User: The target is a MOSC domain protein from the Bacteroidota/Chlorobiota group.

Target sequence: MDDARLAAYLQALEALRFDPIGRVVYLVESPEPGVHLLRAELPLEEGVGCPGDHARRHTPGREVSAMSLEVLRVLRVRPEVPGDNLILEGIDLRALRPGDRLLVGEVVLERSDRPHQPCGTFRARTSPEAFEAVAQTGLRGALFTVRRGGVVQVGDPVRKL

Starting minibinder: MKLDVFSAYDPDDGVYIVVARLSEGDDEGTYVEIAFDDPADLAEKSKEAVEQVIEEAEEEAAA

In silico complex, binder last:
Amino acid sequence: MDDARLAAYLQALEALRFDPIGRVVYLVESPEPGVHLLRAELPLEEGVGCPGDHARRHTPGREVSAMSLEVLRVLRVRPEVPGDNLILEGIDLRALRPGDRLLVGEVVLERSDRPHQPCGTFRARTSPEAFEAVAQTGLRGALFTVRRGGVVQVGDPVRKL
Amino acid sequence: MKLDVFSAYDPDDGVYIVVARLSEGDDEGTYVEIAFDDPADLAEKSKEAVEQVIEEAEEEAAA
Repeated sequence: MDDARLAAYLQALEALRFDPIGRVVYLVESPEPGVHLLRAELPLEEGVGCPGDHARRHTPGREVSAMSLEVLRVLRVRPEVPGDNLILEGIDLRALRPGDRLLVGEVVLERSDRPHQPCGTFRARTSPEAFEAVAQTGLRGALFTVRRGGVVQVGDPVRKL
Repeated sequence: MKLDVFSAYDPDDGVYIVVARLSEGDDEGTYVEIAFDDPADLAEKSKEAVEQVIEEAEEEAAA
């Protein structure tokens, strides 16, 4: 653990401000474990999540995951690395409570009761310092259930309903 | 030049992963991830990840 790097991450993350107008910047499909592919569009389906993801990702309460691009920029992590489906700019994911809904293009997502916590794979894919920084700040991201399906495009607007 | 090797189990995906990262200073560096099912394969997969990350870093430096 590099304490200076952790402190720098914590300072930068706590200073982040999120615009109320959001947009989709990256879309990620995981067709196989350990494979994270950038896509121009991503189908999302109620009761499933992302059909192109491998089957273990089609679990109730975690159908779709999202991460903030602002956080990844602080951590210097490429957008596909953590494996989240949606990489968003401008939405404060930490401020969402269970049951809150997002409109992403024409898709409606509902914030799951299940928290999106950093785990060993996040630590392995990033660093001990990045893992600890998101754990302490609560900025790992959010999990969603699909309430209205559709196809999300890069550039789609994102807003809280 | 710093070589990091990390491994973890992913309970959501039901697999192990090993990551090799070759970096310098604060640069992002070169990164390789390999997923596998059997924890007994960790040593072999770690060797593969390290070999791949070194090869990729050499190709990037040559480009």

All structures and binding changes here are predictions, not measurements.

The first candidate is Glu33Arg, on binder strand 3, where the glutamate forms a salt bridge with target Arg125. Describe the predicted binding consequence.

Expert: Decline. It is a large one, with no reliable bound pose. Reversing the charge probably turns attraction to target Arg125 into repulsion. The starting design remains the incumbent.

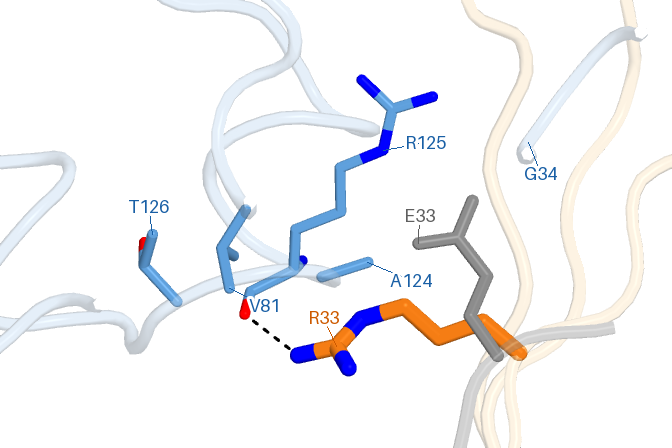
Glu33Arg, with the old side chain gray, the new one orange, and target residues including Gly34 and Arg125 blue. Dashes in these pictures mark polar contacts in a single prediction; some don't hold up in repeat predictions, and the text doesn't count them.

User: Binder Val19, on strand 2, rests against target Ala124 and Arg125. Is Val19Met expected to increase affinity?

Expert: No; a large decrease is expected. The binder's placement becomes uncertain, perhaps because methionine is too long to fit against the target helix.

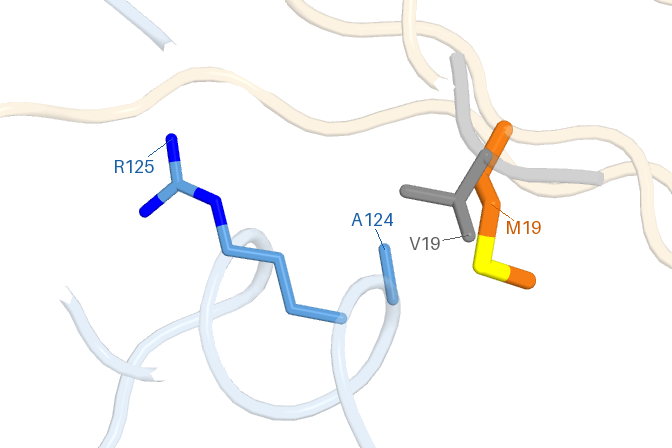
Val19Met beside target Ala124 and Arg125.

User: On the same strand, Val15 touches target Pro33. Tell me whether Val15Leu affects binding.

Expert: It seems to: predicted binding weakens, and no dependable pose emerges. Leucine's extra reach may crowd the proline's loop.

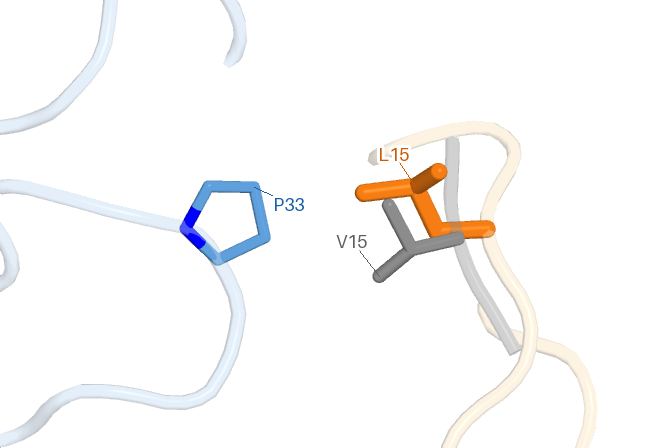
Val15Leu beside target Pro33.

User: Binder Ile17, also on strand 2, contacts target Thr121 and Arg125. Would Ile17Val outcompete the incumbent?

Expert: No, it is predicted to lose by a wide margin, without settling into a clear pose. Removing a methyl group may leave a gap against the target helix.

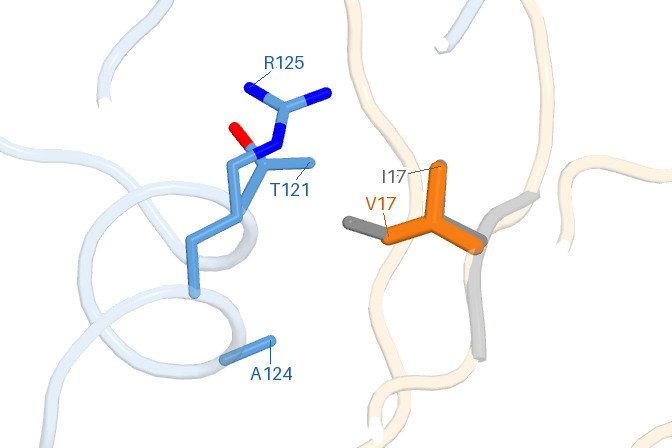
Ile17Val with target Thr121, Ala124 and Arg125.

User: Back at binder Val19, against target Ala124 and Arg125, is Val19Leu predicted to be an improvement?

Expert: No, a step backward, though smaller than with methionine. The pose is again uncertain. Both results suggest that this spot suits compact valine, whose branching near the backbone also favors strands.

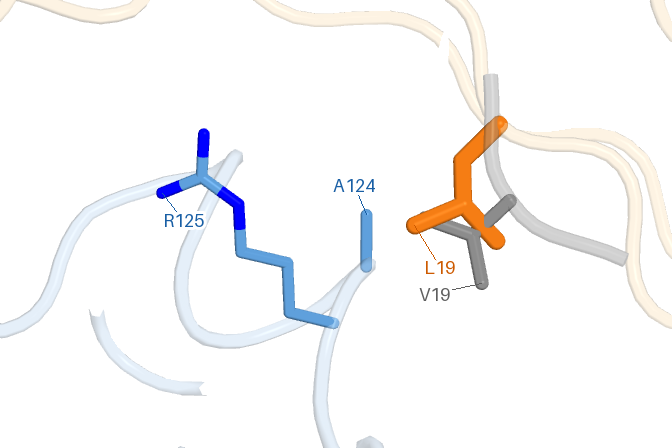
Val19Leu beside target Ala124 and Arg125.

User: Binder Phe6, on strand 1, lies against target Ala124 and Pro128. Any binding penalty from Phe6Asn?

Expert: None; it's a large predicted bonus, and this candidate becomes the incumbent. Asparagine keeps only the Ala124 contact. Target Arg62 switches its salt bridge from binder Asp12 to Asp13, and binder Pro11 loses a backbone hydrogen bond to target Arg56. Shedding the bulky ring may let the sheet sit more comfortably.

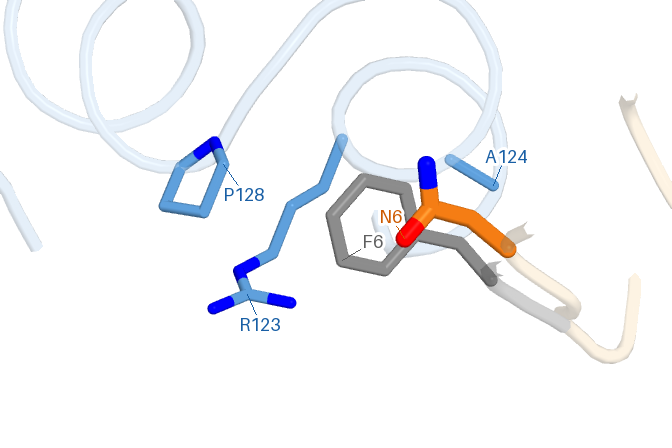
Phe6Asn with target Arg123, Ala124 and Pro128.

User: Besides pairing with target Arg62, binder loop residue Asp13 hydrogen-bonds to target His54 and, through its backbone, Arg56. What is predicted for Asp13Thr?

Expert: Decline. The drop is steep. Threonine still touches His54 but loses all three polar interactions, while binder Asp12 trades its bridge with target Arg114 for one with Arg62. This arginine-rich patch probably needs the negative charge.

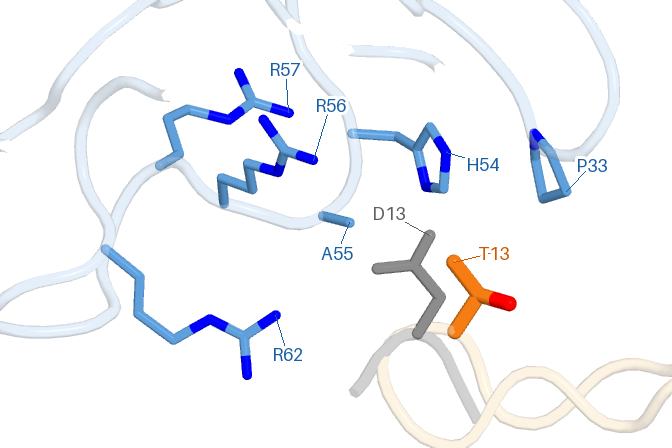
Asp13Thr among target His54, Arg56, Arg57 and Arg62.

User: Ala62, in the binder's helix, has no lasting target contact. Is Ala62Leu expected to increase affinity?

Expert: No; essentially no change is expected. Leucine makes no lasting contact either, presumably being too far away.

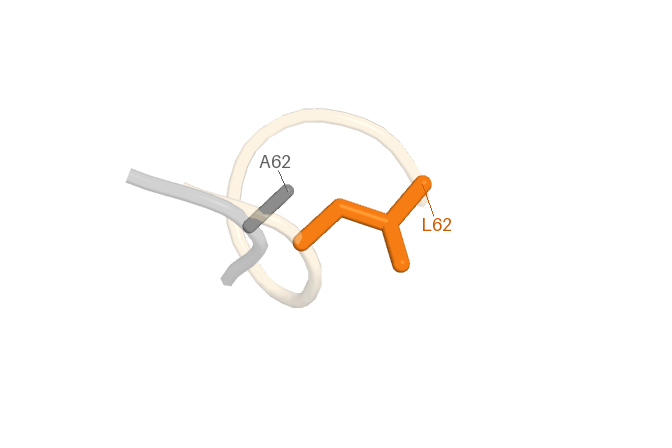
Ala62Leu, with no target residue close enough to draw.

User: In the incumbent, Glu33 touches target Gly34 and pairs with Arg125. Tell me whether Glu33Gly affects binding.

Expert: It seems to: modelled binding weakens sharply, leaving no trustworthy pose. Losing the salt bridge may be costly even without charge reversal, though glycine could also loosen the strand.

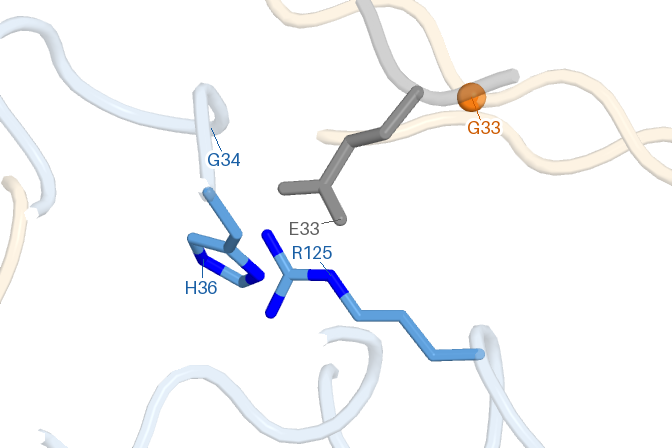
Glu33Gly with target Gly34, His36 and Arg125.

User: Binder Arg21, on strand 2, hydrogen-bonds to the backbone of target Arg125. Would Arg21Ile outcompete the incumbent?

Expert: Yes, it is predicted to win by far, so it is carried forward with Phe6Asn. Isoleucine only grazes target Ala124, Arg125 and Thr126. Elsewhere, binder Asn6 gains a hydrogen bond to the backbone of target Ala124, and binder Asp12 and Glu60 form salt bridges with target Arg62 and Arg78, respectively, although binder Glu33 packs less closely against Arg125. Removing a positive charge near so many target arginines plausibly helps.

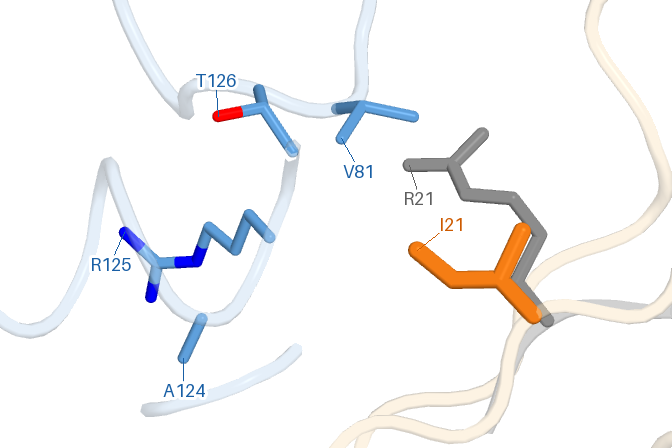
Arg21Ile with target Val81, Ala124, Arg125 and Thr126.

User: Binder Tyr31, on strand 3, leans on target Val81. Is Tyr31Trp predicted to improve on the incumbent?

Expert: No, they are roughly equal, so tyrosine stays. Tryptophan keeps that contact and also reaches target His36, but extra ring surface apparently brings no net benefit.

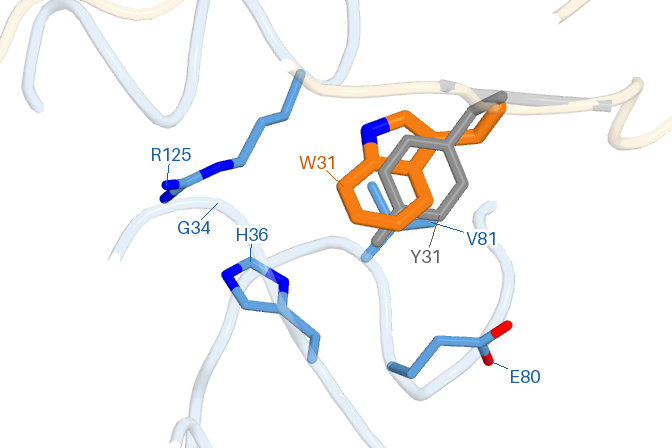
Tyr31Trp with target His36, Glu80 and Val81.

User: Binder loop residue Glu28 lies against target Arg76 and forms a salt bridge with Arg78. Any binding penalty from Glu28Trp?

Expert: Yes, a predicted penalty. Tryptophan spreads over target Arg76, Val77, Arg78 and Val81, but the salt bridge disappears, as does the one between binder Asp13 and target Arg62. The added packing probably cannot repay the lost charge pairing.

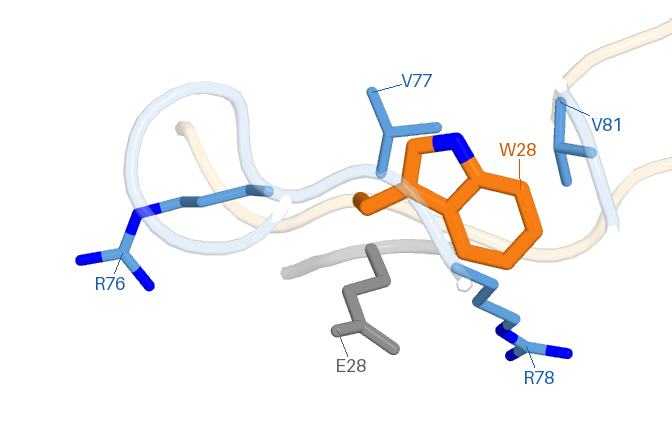
Glu28Trp with target Arg76, Val77, Arg78 and Val81.

User: Binder Gly14, on strand 2, just brushes target Arg56. Give the predicted binding consequence of Gly14Glu.

Expert: None. Glutamate forms a salt bridge with that arginine, while binder Asp13 loses its bridge to target Arg62. The two effects may cancel, and glycine stays.

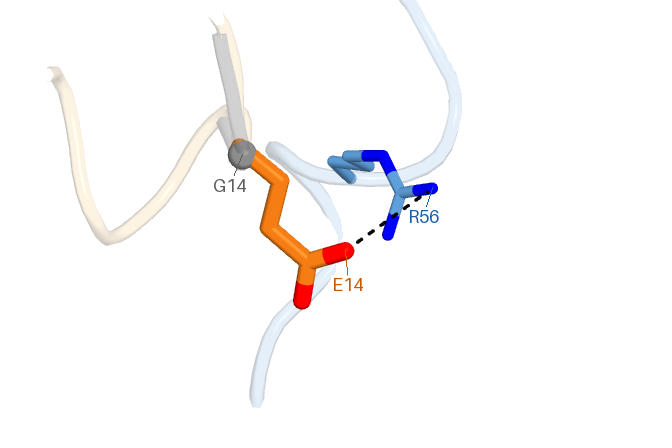
Gly14Glu beside target Arg56.

User: Binder Ala8, on strand 1, sits against target Gly120 and Thr121. Is Ala8Lys expected to increase affinity?

Expert: No; a large decrease is expected, with no convincing pose. Lysine probably lacks room against the helix, and it brings positive charge to an already positive surface.

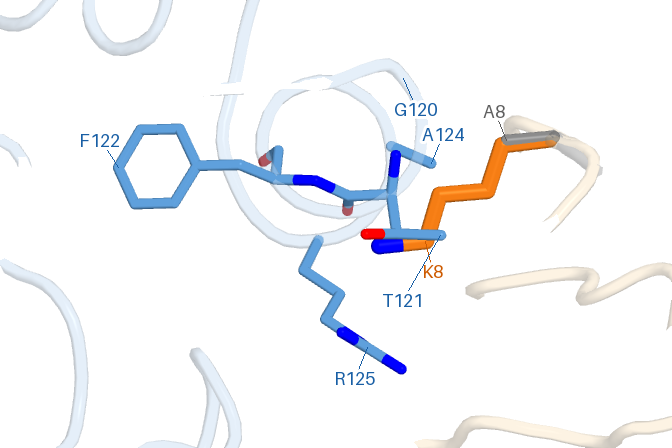
Ala8Lys laid onto the incumbent's pose, near target Gly120, Thr121 and Ala124.

User: Returning to binder Tyr31, against target Val81, would Tyr31Val outcompete the incumbent?

Expert: Yes, the prediction is that it would, making it the new incumbent. Valine keeps the Val81 contact, binder Ile21 settles against target Thr126, and binder Ile17 loses touch with target Arg125. These shifts don't clearly explain the gain; valine's preference for strands may contribute.

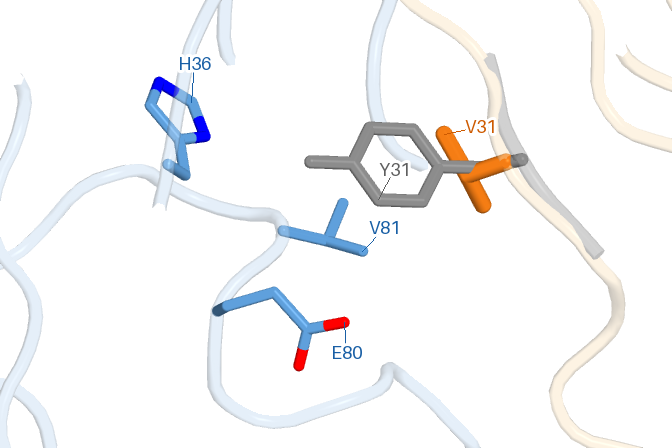
Tyr31Val with target His36, Glu80 and Val81.

User: Binder Asn6 now touches target Ala124 and hydrogen-bonds to its backbone. Tell me whether Asn6Trp affects binding.

Expert: It seems to: predicted binding weakens greatly, and the binder cannot be placed reliably. Together with phenylalanine's poorer showing, this suggests that large rings fit badly where a small amide can reach the target backbone.

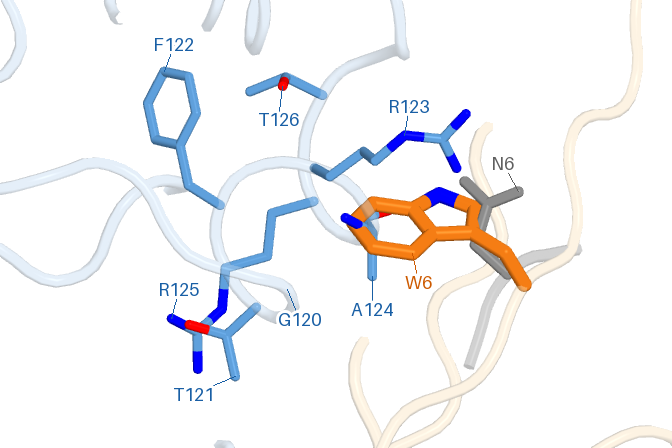
Asn6Trp laid onto the incumbent's pose, near target Arg123, Ala124 and Arg125.

User: Which design is best overall?

Expert: The one combining the mutations Phe6Asn, Arg21Ile and Tyr31Val. It is predicted to bind far better than the start, with a confidently modelled interface.

Final sequence: MKLDVNSAYDPDDGVYIVVAILSEGDDEGTVVEIAFDDPADLAEKSKEAVEQVIEEAEEEAAA

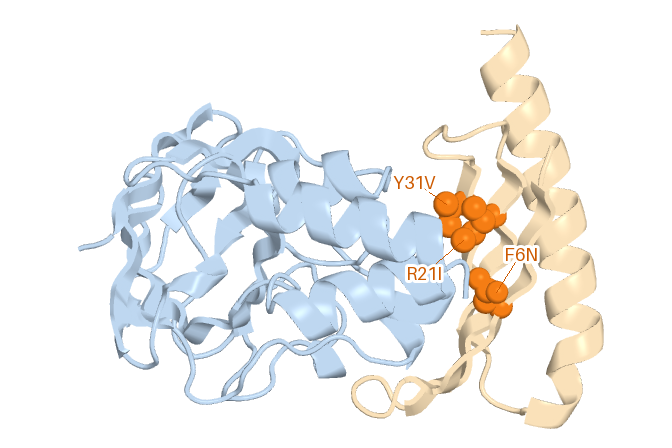
The final complex, with the target pale blue, the binder pale orange, and side chains that differ from the start as orange spheres.

User: What does this target want from a binder?

Expert: The predictions favor a closely fitted sheet of compact side chains, flanked by acids. Binder Ala8, Ile17 and Val19 meet the target helix from Gly120 to Arg125, and binder Val15 meets target Pro33. Size appears critical: longer replacements at 8, 15 and 19 lose, as does a shorter one at 17. The binder also fares best with small, polar asparagine at 6, uncharged isoleucine at 21 and valine at 31.

Negative charge is favored at binder Asp13, facing target His54, Arg57 and Arg62; at Glu33, facing target Arg125; and at Glu28, near target Arg76 and Arg78. The predictions argue against removing those acids, placing positive charges on the binding face, or putting a large ring at 6. Extra contacts alone, as with tryptophan at 28 or 31, do not ensure better predicted binding.